# An antibody against the strands and charges of an HPr family protein

A binder at this site had to cover greasy side chains while accommodating the charged ones beside them. On this HPr family phosphocarrier protein from Niallia circulans, the strands carry leucine and phenylalanine close to lysine and glutamate, with a helix and several loops alongside. Structures and outcomes here were all computed: each verdict came from scoring a modelled interface, with no experiment behind it.

Target sequence: MSIYSSSRDKEERTRLIFKEFRINKSTGFARAAVELVRVSCKFNSVISLGYHGKTVNLNSHDSPDTILKVMILEIESESPFLISVHGMDEQNALNDITFRLRKFS

Starting antibody Fv: VH: QVQLQETGGGLVQPGASMKLSCKASGFKINWYITYWVRQRPGQGLEWVAWINSMFNVIDYNDKVKGRATITRDTSSNTAYLQMSSLTSEDTAVYYCARGVSPMDYWGQGTTVTVSS VL: DIVLTQTPLTLPVSPGQRATISCRASQSVNDGYDDYLQWYQQKPGQPPKLLVYWASKLESGVPARFSGSGSGTDFTLTIHPVEPEDFATYFCQQNYTNQITFGGGTKLEIK

Here is the predicted structure of the unmutated complex.
Amino acid sequence: MSIYSSSRDKEERTRLIFKEFRINKSTGFARAAVELVRVSCKFNSVISLGYHGKTVNLNSHDSPDTILKVMILEIESESPFLISVHGMDEQNALNDITFRLRKFS
Amino acid sequence: QVQLQETGGGLVQPGASMKLSCKASGFKINWYITYWVRQRPGQGLEWVAWINSMFNVIDYNDKVKGRATITRDTSSNTAYLQMSSLTSEDTAVYYCARGVSPMDYWGQGTTVTVSS
Amino acid sequence: DIVLTQTPLTLPVSPGQRATISCRASQSVNDGYDDYLQWYQQKPGQPPKLLVYWASKLESGVPARFSGSGSGTDFTLTIHPVEPEDFATYFCQQNYTNQITFGGGTKLEIK
């Protein structure tokens, strides 16, 4: 067995792998959910939405089913939810999601 | 009503271990991130650990990695902080807090005193 | 780790006046959209209380005399007018990274 030096300091660990979002319900949460699912499917990273102890994988193969799962969460207006992103394109994904969702806040 | 109550503090000897509890009421702990933050006597705030129960993600202050463990029990709505190999540097008031990003509610704290 | 430097360490003011507390980060806490900087108030024997999140957003129930401003690395908490109940210690905090850090604190004292 060889002794290896290990790096314990990963740069993604010094940044959030998730970000908080809030949607103003009067601007149309269903439209925000559709946009969120569609933009998530552009990326290879695993993208998940978390709300009140439940999670939904946003970039699975079945977009209509995914949109329904997001709507069933019944996220309340101005109630925070989290988006988690992990993968090689994770920062681009988080940036694009953040850009797309700001028009619904 | 949202409340957090820390217990498990007290006097401990150097080299011992401790286990602190954070009982939540008025919300479910798996809806939020749970934080542990400590404050040494007369000093500022120092983050210790957090657990994101939604994504099962945990992180620790580098100063306590290897001797700290944060856990939760959703059935009792309680989070825990265990620490081993305690020294006088660990003497502090330990707060638990919740939030999604900011720590919007804090408990009253529990005092841990490490003395020989 | 991101170091937060607060100035002044102690700020004497009279009730009715303006208090201005600075927090400087060793690197930007802005992700291109939001600043991950919070302000807390702490009175002796009490836990911290959230005042401001994301640099400038006032937490629900916090009086309008509190305001936060700044972006990137330079942030300010302003209290105007200062009320007797505002004499306390104030901390900034960042969560731009997973290694959460606090400023050293600013003690607001009666002049």

Numbering runs sequentially along each chain. At the start, heavy-chain M54 and F55 lay against the strands around target G50 and L82, while light-chain CDR-L1 reached target K19 and the helix. A script chose the mutations, and each mutant was built on the running best and compared with it.

## The light-chain loops and the target helix

Light-chain N98Y was inferior by the score. The asparagine, in CDR-L3, had made no steady contact with the target, and the tyrosine mutant could not be placed with confidence. The contacts offered no explanation.

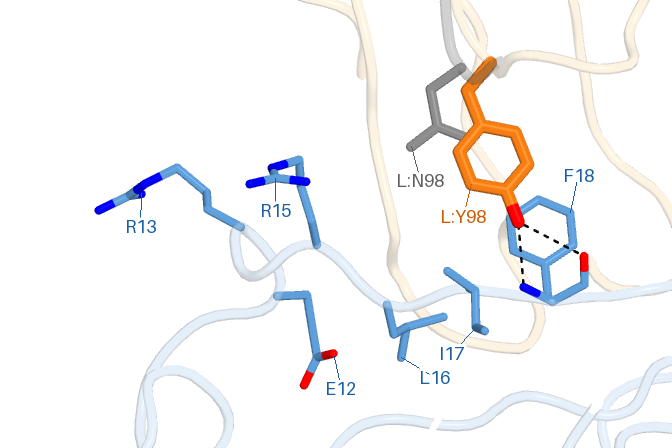
Light-chain N98Y near target R15, L16 and F18, with the old side chain in gray, the new one in orange and target residues in blue. These views use one predicted model apiece and draw its polar contacts as dashes; the description keeps to bonds found in a majority of the models.

Light-chain Y33V was expected to reduce affinity sharply. This CDR-L1 tyrosine had rested against target N95, T98, F99 and R102 and hydrogen-bonded to the N95 backbone. The mutant had no reliable pose, plausibly because valine has neither the reach nor the broad face to cover that stretch of helix.

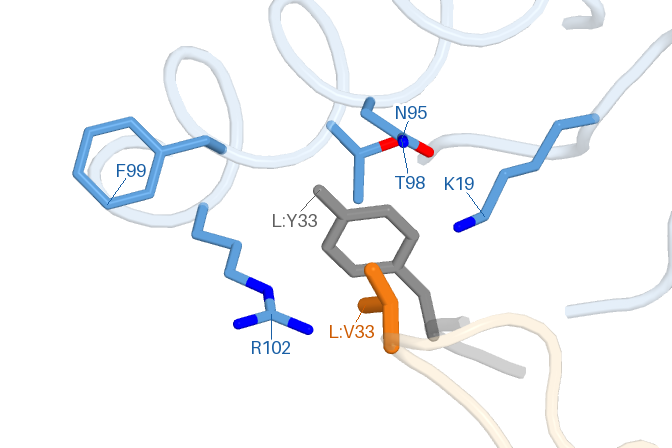
Light-chain Y33V with target N95, T98, F99 and R102.

Heavy-chain V100T with light-chain Y33D/Y96F/N98R scored far below the running best. Threonine put a hydroxyl where CDR-H3 had touched target E20, P80 and L82, and aspartate removed the ring from the helix. The two CDR-L3 positions had had no steady contacts. With four changes and an uncertain pose, no single mutation could be blamed.

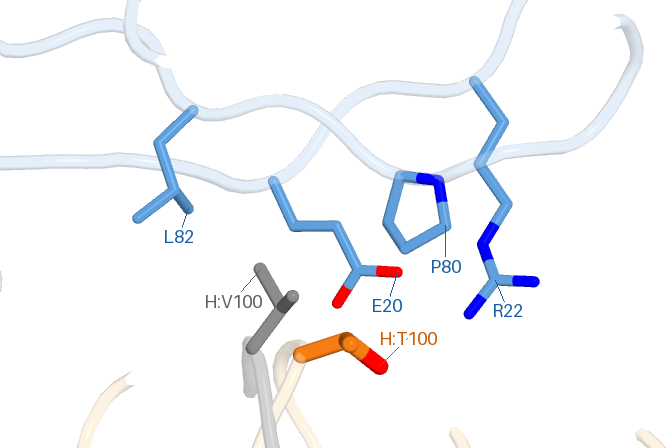
Heavy-chain V100T, laid onto the earlier pose, with target E20, P80 and L82.

Light-chain Y36F/N98Y was also far inferior by the score. Phenylalanine removed the hydroxyl through which CDR-L1 Y36 had bonded to target K19, and no dependable binding pose emerged. Because N98Y had already scored poorly alone, this said little about Y36F itself.

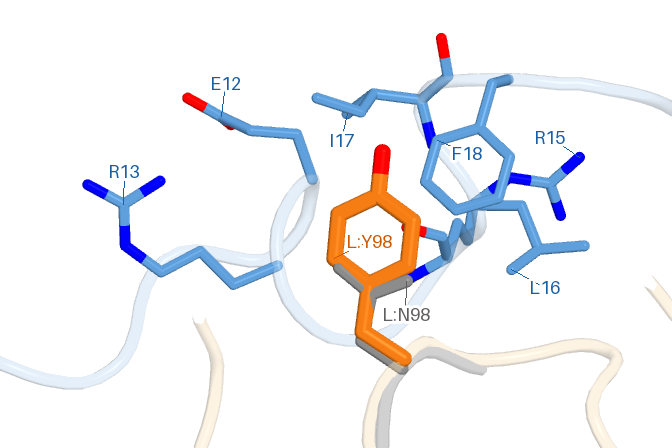
Light-chain N98Y, laid onto the earlier pose, near target R15, L16 and F18.

For light-chain Y33F/D34N, a large loss of affinity was predicted. These conservative swaps removed the hydroxyl of Y33 and the charge of D34, which had formed salt bridges with target K19 and R102. Either loss might account for the failure to settle into a clear pose.

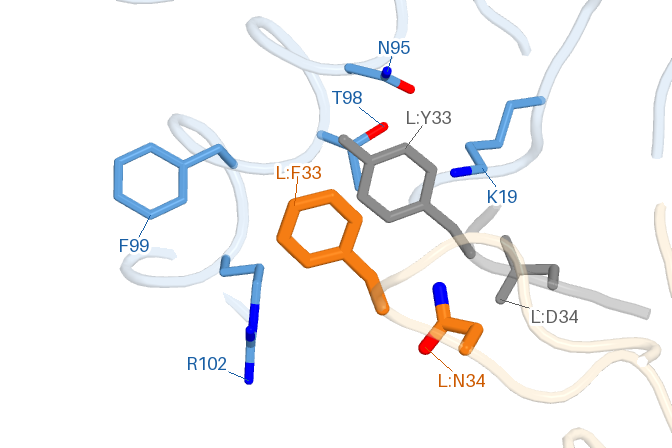
Light-chain Y33F/D34N with target K19, N95, F99 and R102.

## Around the target's N-terminus and K19

Light-chain Y36F/Y53W was far superior by the score and became the running best. In place of the hydrogen bond to target K19, F36 packed against M1, S2 and K19. In the framework, W53 lay against target R22, which tyrosine had only grazed. Heavy-chain W50 and light-chain N98 also picked up target I3.

An indole offers a broad surface for arginine, and phenylalanine suits methionine and the hydrocarbon stem of lysine. Both may have helped, but neither mutation was tested alone.

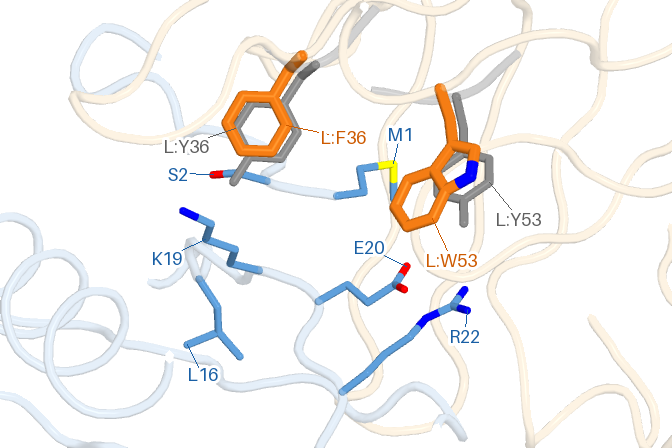
Light-chain Y36F/Y53W with target M1, S2, K19 and R22.

## The heavy chain on the strands, and CDR-L3

Heavy-chain F55Y/S101N was expected to reduce affinity greatly. F55, in CDR-H2, had nestled among target L16, L49, G50, T55, L82 and S84, while S101, in CDR-H3, had hydrogen-bonded to M1 and E20. The mutant's placement was unreliable. An added hydroxyl may have suited that largely nonpolar patch poorly, or asparagine may have disturbed the serine's bonds.

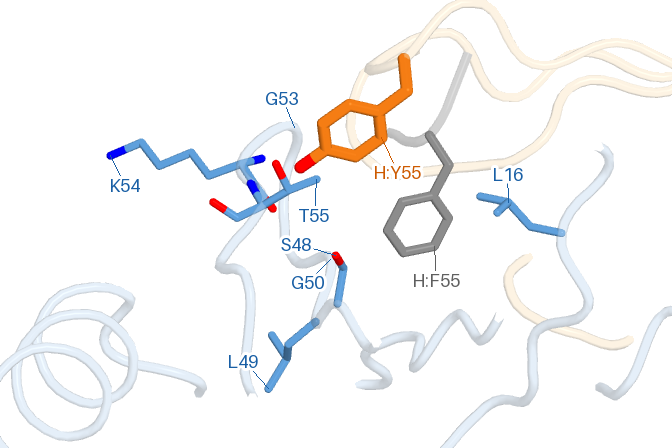
Heavy-chain F55Y, laid onto the earlier pose, with target L16, L49, G50 and T55.

Heavy-chain N30D/V57A with light-chain N98Y/Q99P was expected to enhance affinity, and all four mutations were carried forward. On the heavy chain, D30 kept the backbone hydrogen bond to target G53, A57 eased away from L16, and M54 gained a backbone bond to T55. On the light chain, Y98 touched target I3 and Y4 but no longer S5, and N95 lost M1. Position 99 made no steady contact before or after. The new backbone bond may have contributed, though it could not be traced to one mutation.

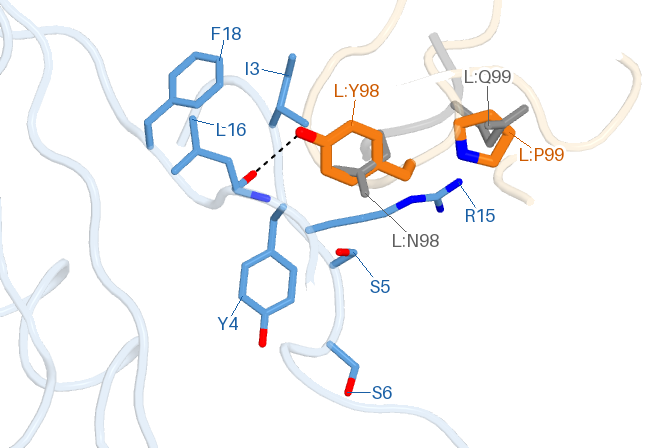
Light-chain N98Y/Q99P near target I3, Y4 and S5.

## Side chains facing the N-terminal segment

Light-chain D31F came out far inferior by the score. The CDR-L1 aspartate had touched target M1 and formed a salt bridge with K19. Phenylalanine kept M1 and reached L94, and heavy-chain F55 gained target F18, but the salt bridge was gone. The extra nonpolar contact apparently could not replace a charged partner for the lysine.

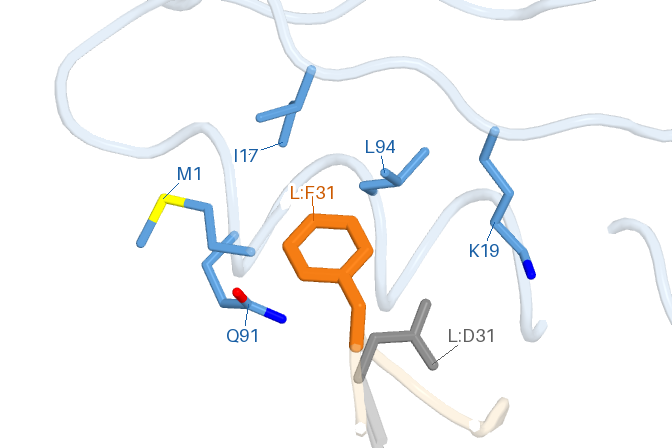
Light-chain D31F with target M1, K19 and L94.

Reverting light-chain position 98, with Y98N, left the score essentially unchanged, and tyrosine stayed. The ring had packed against target I3 and Y4, whereas asparagine only brushed I3, Y4 and S5. This suggested that the earlier four-mutation gain owed little to the tyrosine.

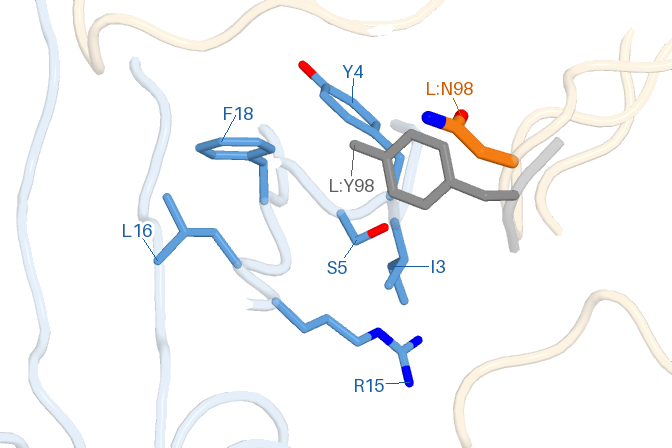
Light-chain Y98N with target I3, Y4 and S5.

Light-chain F36W was expected to reduce affinity substantially. Tryptophan still met target S2 and K19 but lost the contact that phenylalanine had made with M1. The larger ring probably fitted poorly beside the N-terminus.

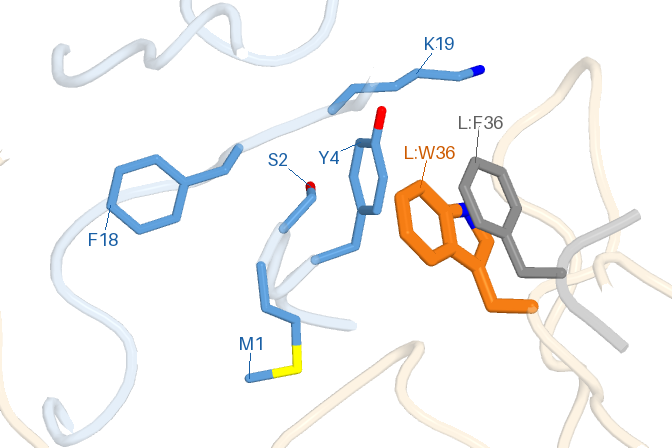
Light-chain F36W with target M1, S2 and K19.

Heavy-chain Y35F scored about level with the running best and was not kept. This CDR-H1 tyrosine had no steady target contact, and phenylalanine only skimmed target M1, so the hydroxyl seemed to matter little.

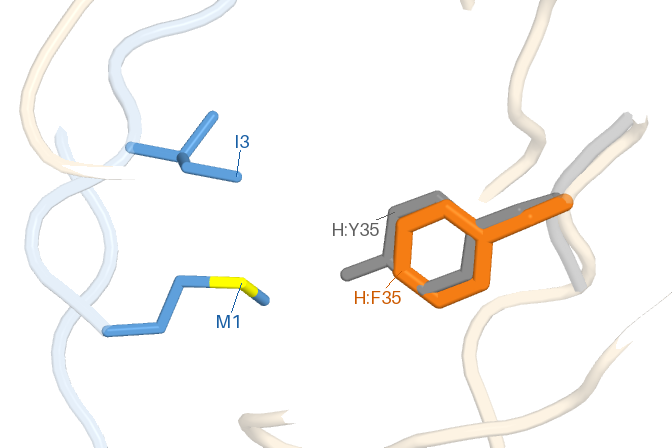
Heavy-chain Y35F near target M1 and I3.

## CDR-H1 and the light-chain loops

Heavy-chain W31F with light-chain Y98R was far inferior by the score and gave no trustworthy pose. W31, in CDR-H1, had leaned on target H52, and Y98 on I3 and Y4. A smaller ring may have covered the histidine less well, or arginine may have been unwelcome near target R15. The pair could not separate these possibilities.

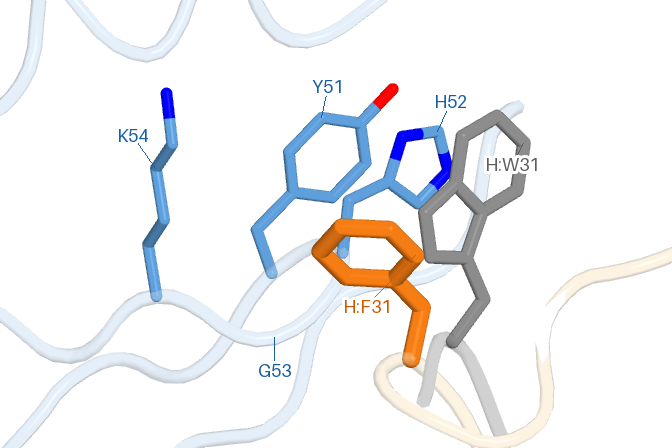
Heavy-chain W31F, laid onto the earlier pose, with target Y51, H52 and G53.

A steep drop in affinity was predicted for light-chain N95R. The CDR-L3 asparagine had sat against target S2, while arginine touched I3 instead. Light-chain Y33 regained its hydrogen bond to the backbone of target N95, which evidently did not compensate. A long, positive side chain may have been hard to accommodate against the N-terminal segment.

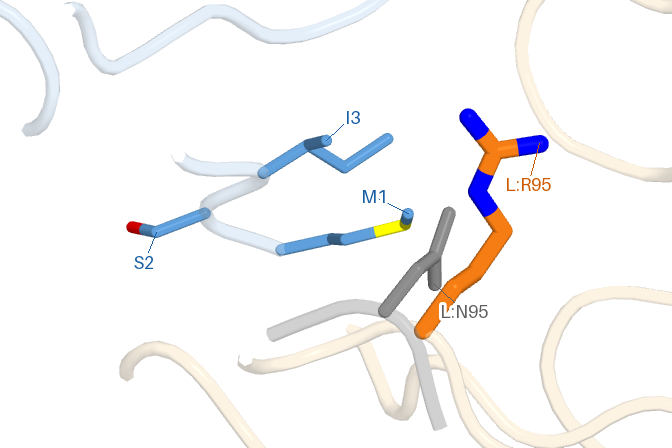
Light-chain N95R with target M1, S2 and I3.

Heavy-chain Y35S with light-chain Y33V/D34S/Y96W fell far below the running best, and the pose shifted. On the light chain, V33 lost the helix, S34 lost the salt bridge to target K19, and W96 met target N44 instead of M1. Heavy-chain position 35 still had no steady contact, while M54 lost target T55 and L82, and V100 lost E20. Removing two CDR-L1 anchors plausibly loosened the whole arrangement, although the other mutations may have contributed.

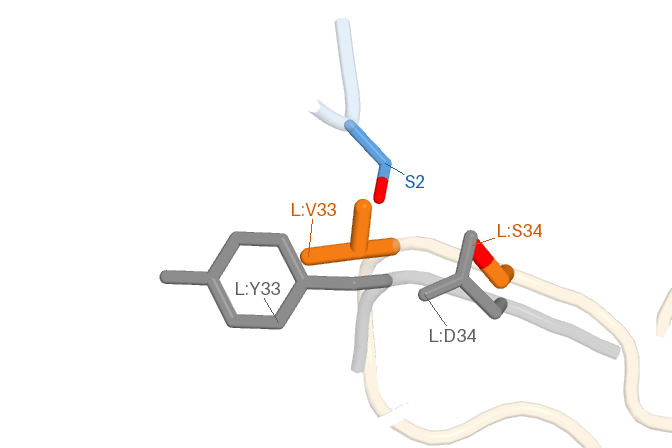
Light-chain Y33V/D34S near target S2, with the old binder laid onto the new pose.

## CDR-H3 beside E20

Heavy-chain P102V was superior by the score and became the running best. Proline and valine alike made only marginal contact with target E20. Elsewhere, light-chain D34 gained packing against target K19, and heavy-chain S101 lost its packing against E20 while remaining hydrogen-bonded to it. Releasing proline's backbone constraint may have let the loop settle differently, but the contacts did not clearly explain the gain.

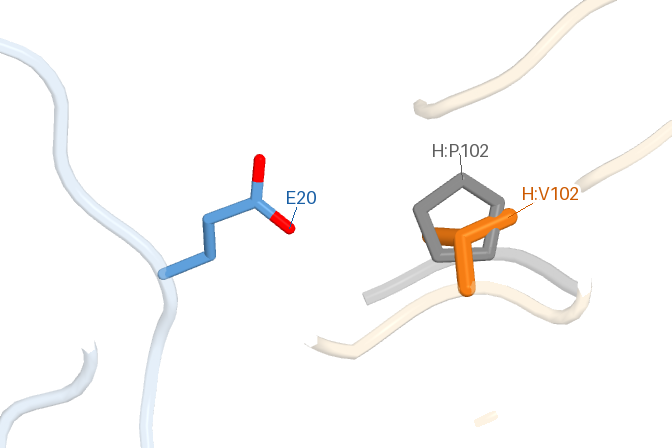
Heavy-chain P102V beside target E20.

## What this target wants from a binder

The best design overall carried heavy-chain N30D/V57A/P102V and light-chain Y36F/Y53W/N98Y/Q99P. It was far superior to the start by the score, with a confidently predicted interface.

Final antibody Fv: VH: QVQLQETGGGLVQPGASMKLSCKASGFKIDWYITYWVRQRPGQGLEWVAWINSMFNAIDYNDKVKGRATITRDTSSNTAYLQMSSLTSEDTAVYYCARGVSVMDYWGQGTTVTVSS VL: DIVLTQTPLTLPVSPGQRATISCRASQSVNDGYDDFLQWYQQKPGQPPKLLVWWASKLESGVPARFSGSGSGTDFTLTIHPVEPEDFATYFCQQNYTYPITFGGGTKLEIK

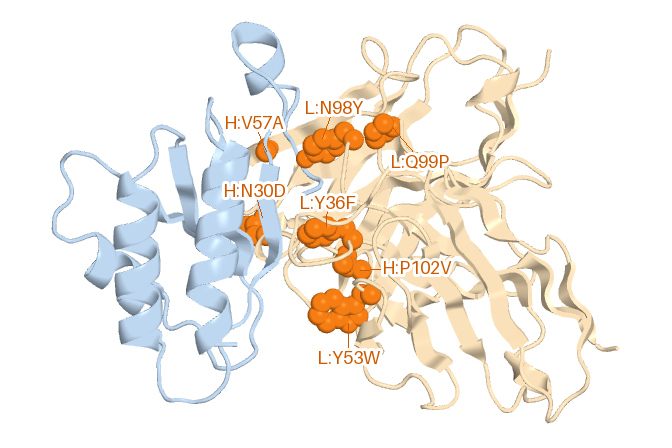
The whole final complex, with the target in pale blue, the binder in pale orange and side chains that differ from the start as orange spheres.

The predictions favored nonpolar cover for the strands: heavy-chain M54, F55 and V100 around target L82, and I33 and W50 on F18. Heavy-chain W31 covered target H52, S101 hydrogen-bonded to E20, and D59 paired with R15. None of these was changed alone, so their individual importance remained an inference.

On the light chain, the predictions favored acidic residues at 31 and 34 for target K19 and tyrosine at 33 across the helix, with single mutations supporting D31 and Y33. Phenylalanine at 36, against target M1 and K19, was favored jointly with tryptophan at 53, against R22. Away from the main contacts, valine was preferred to proline at heavy-chain 102, while heavy-chain 35 tolerated either tyrosine or phenylalanine.

The predictions argued against trading the K19 salt bridge for a hydrophobic ring, shrinking light-chain Y33, or placing tryptophan at light-chain 36 or arginine at light-chain 95 beside the target's N-terminus.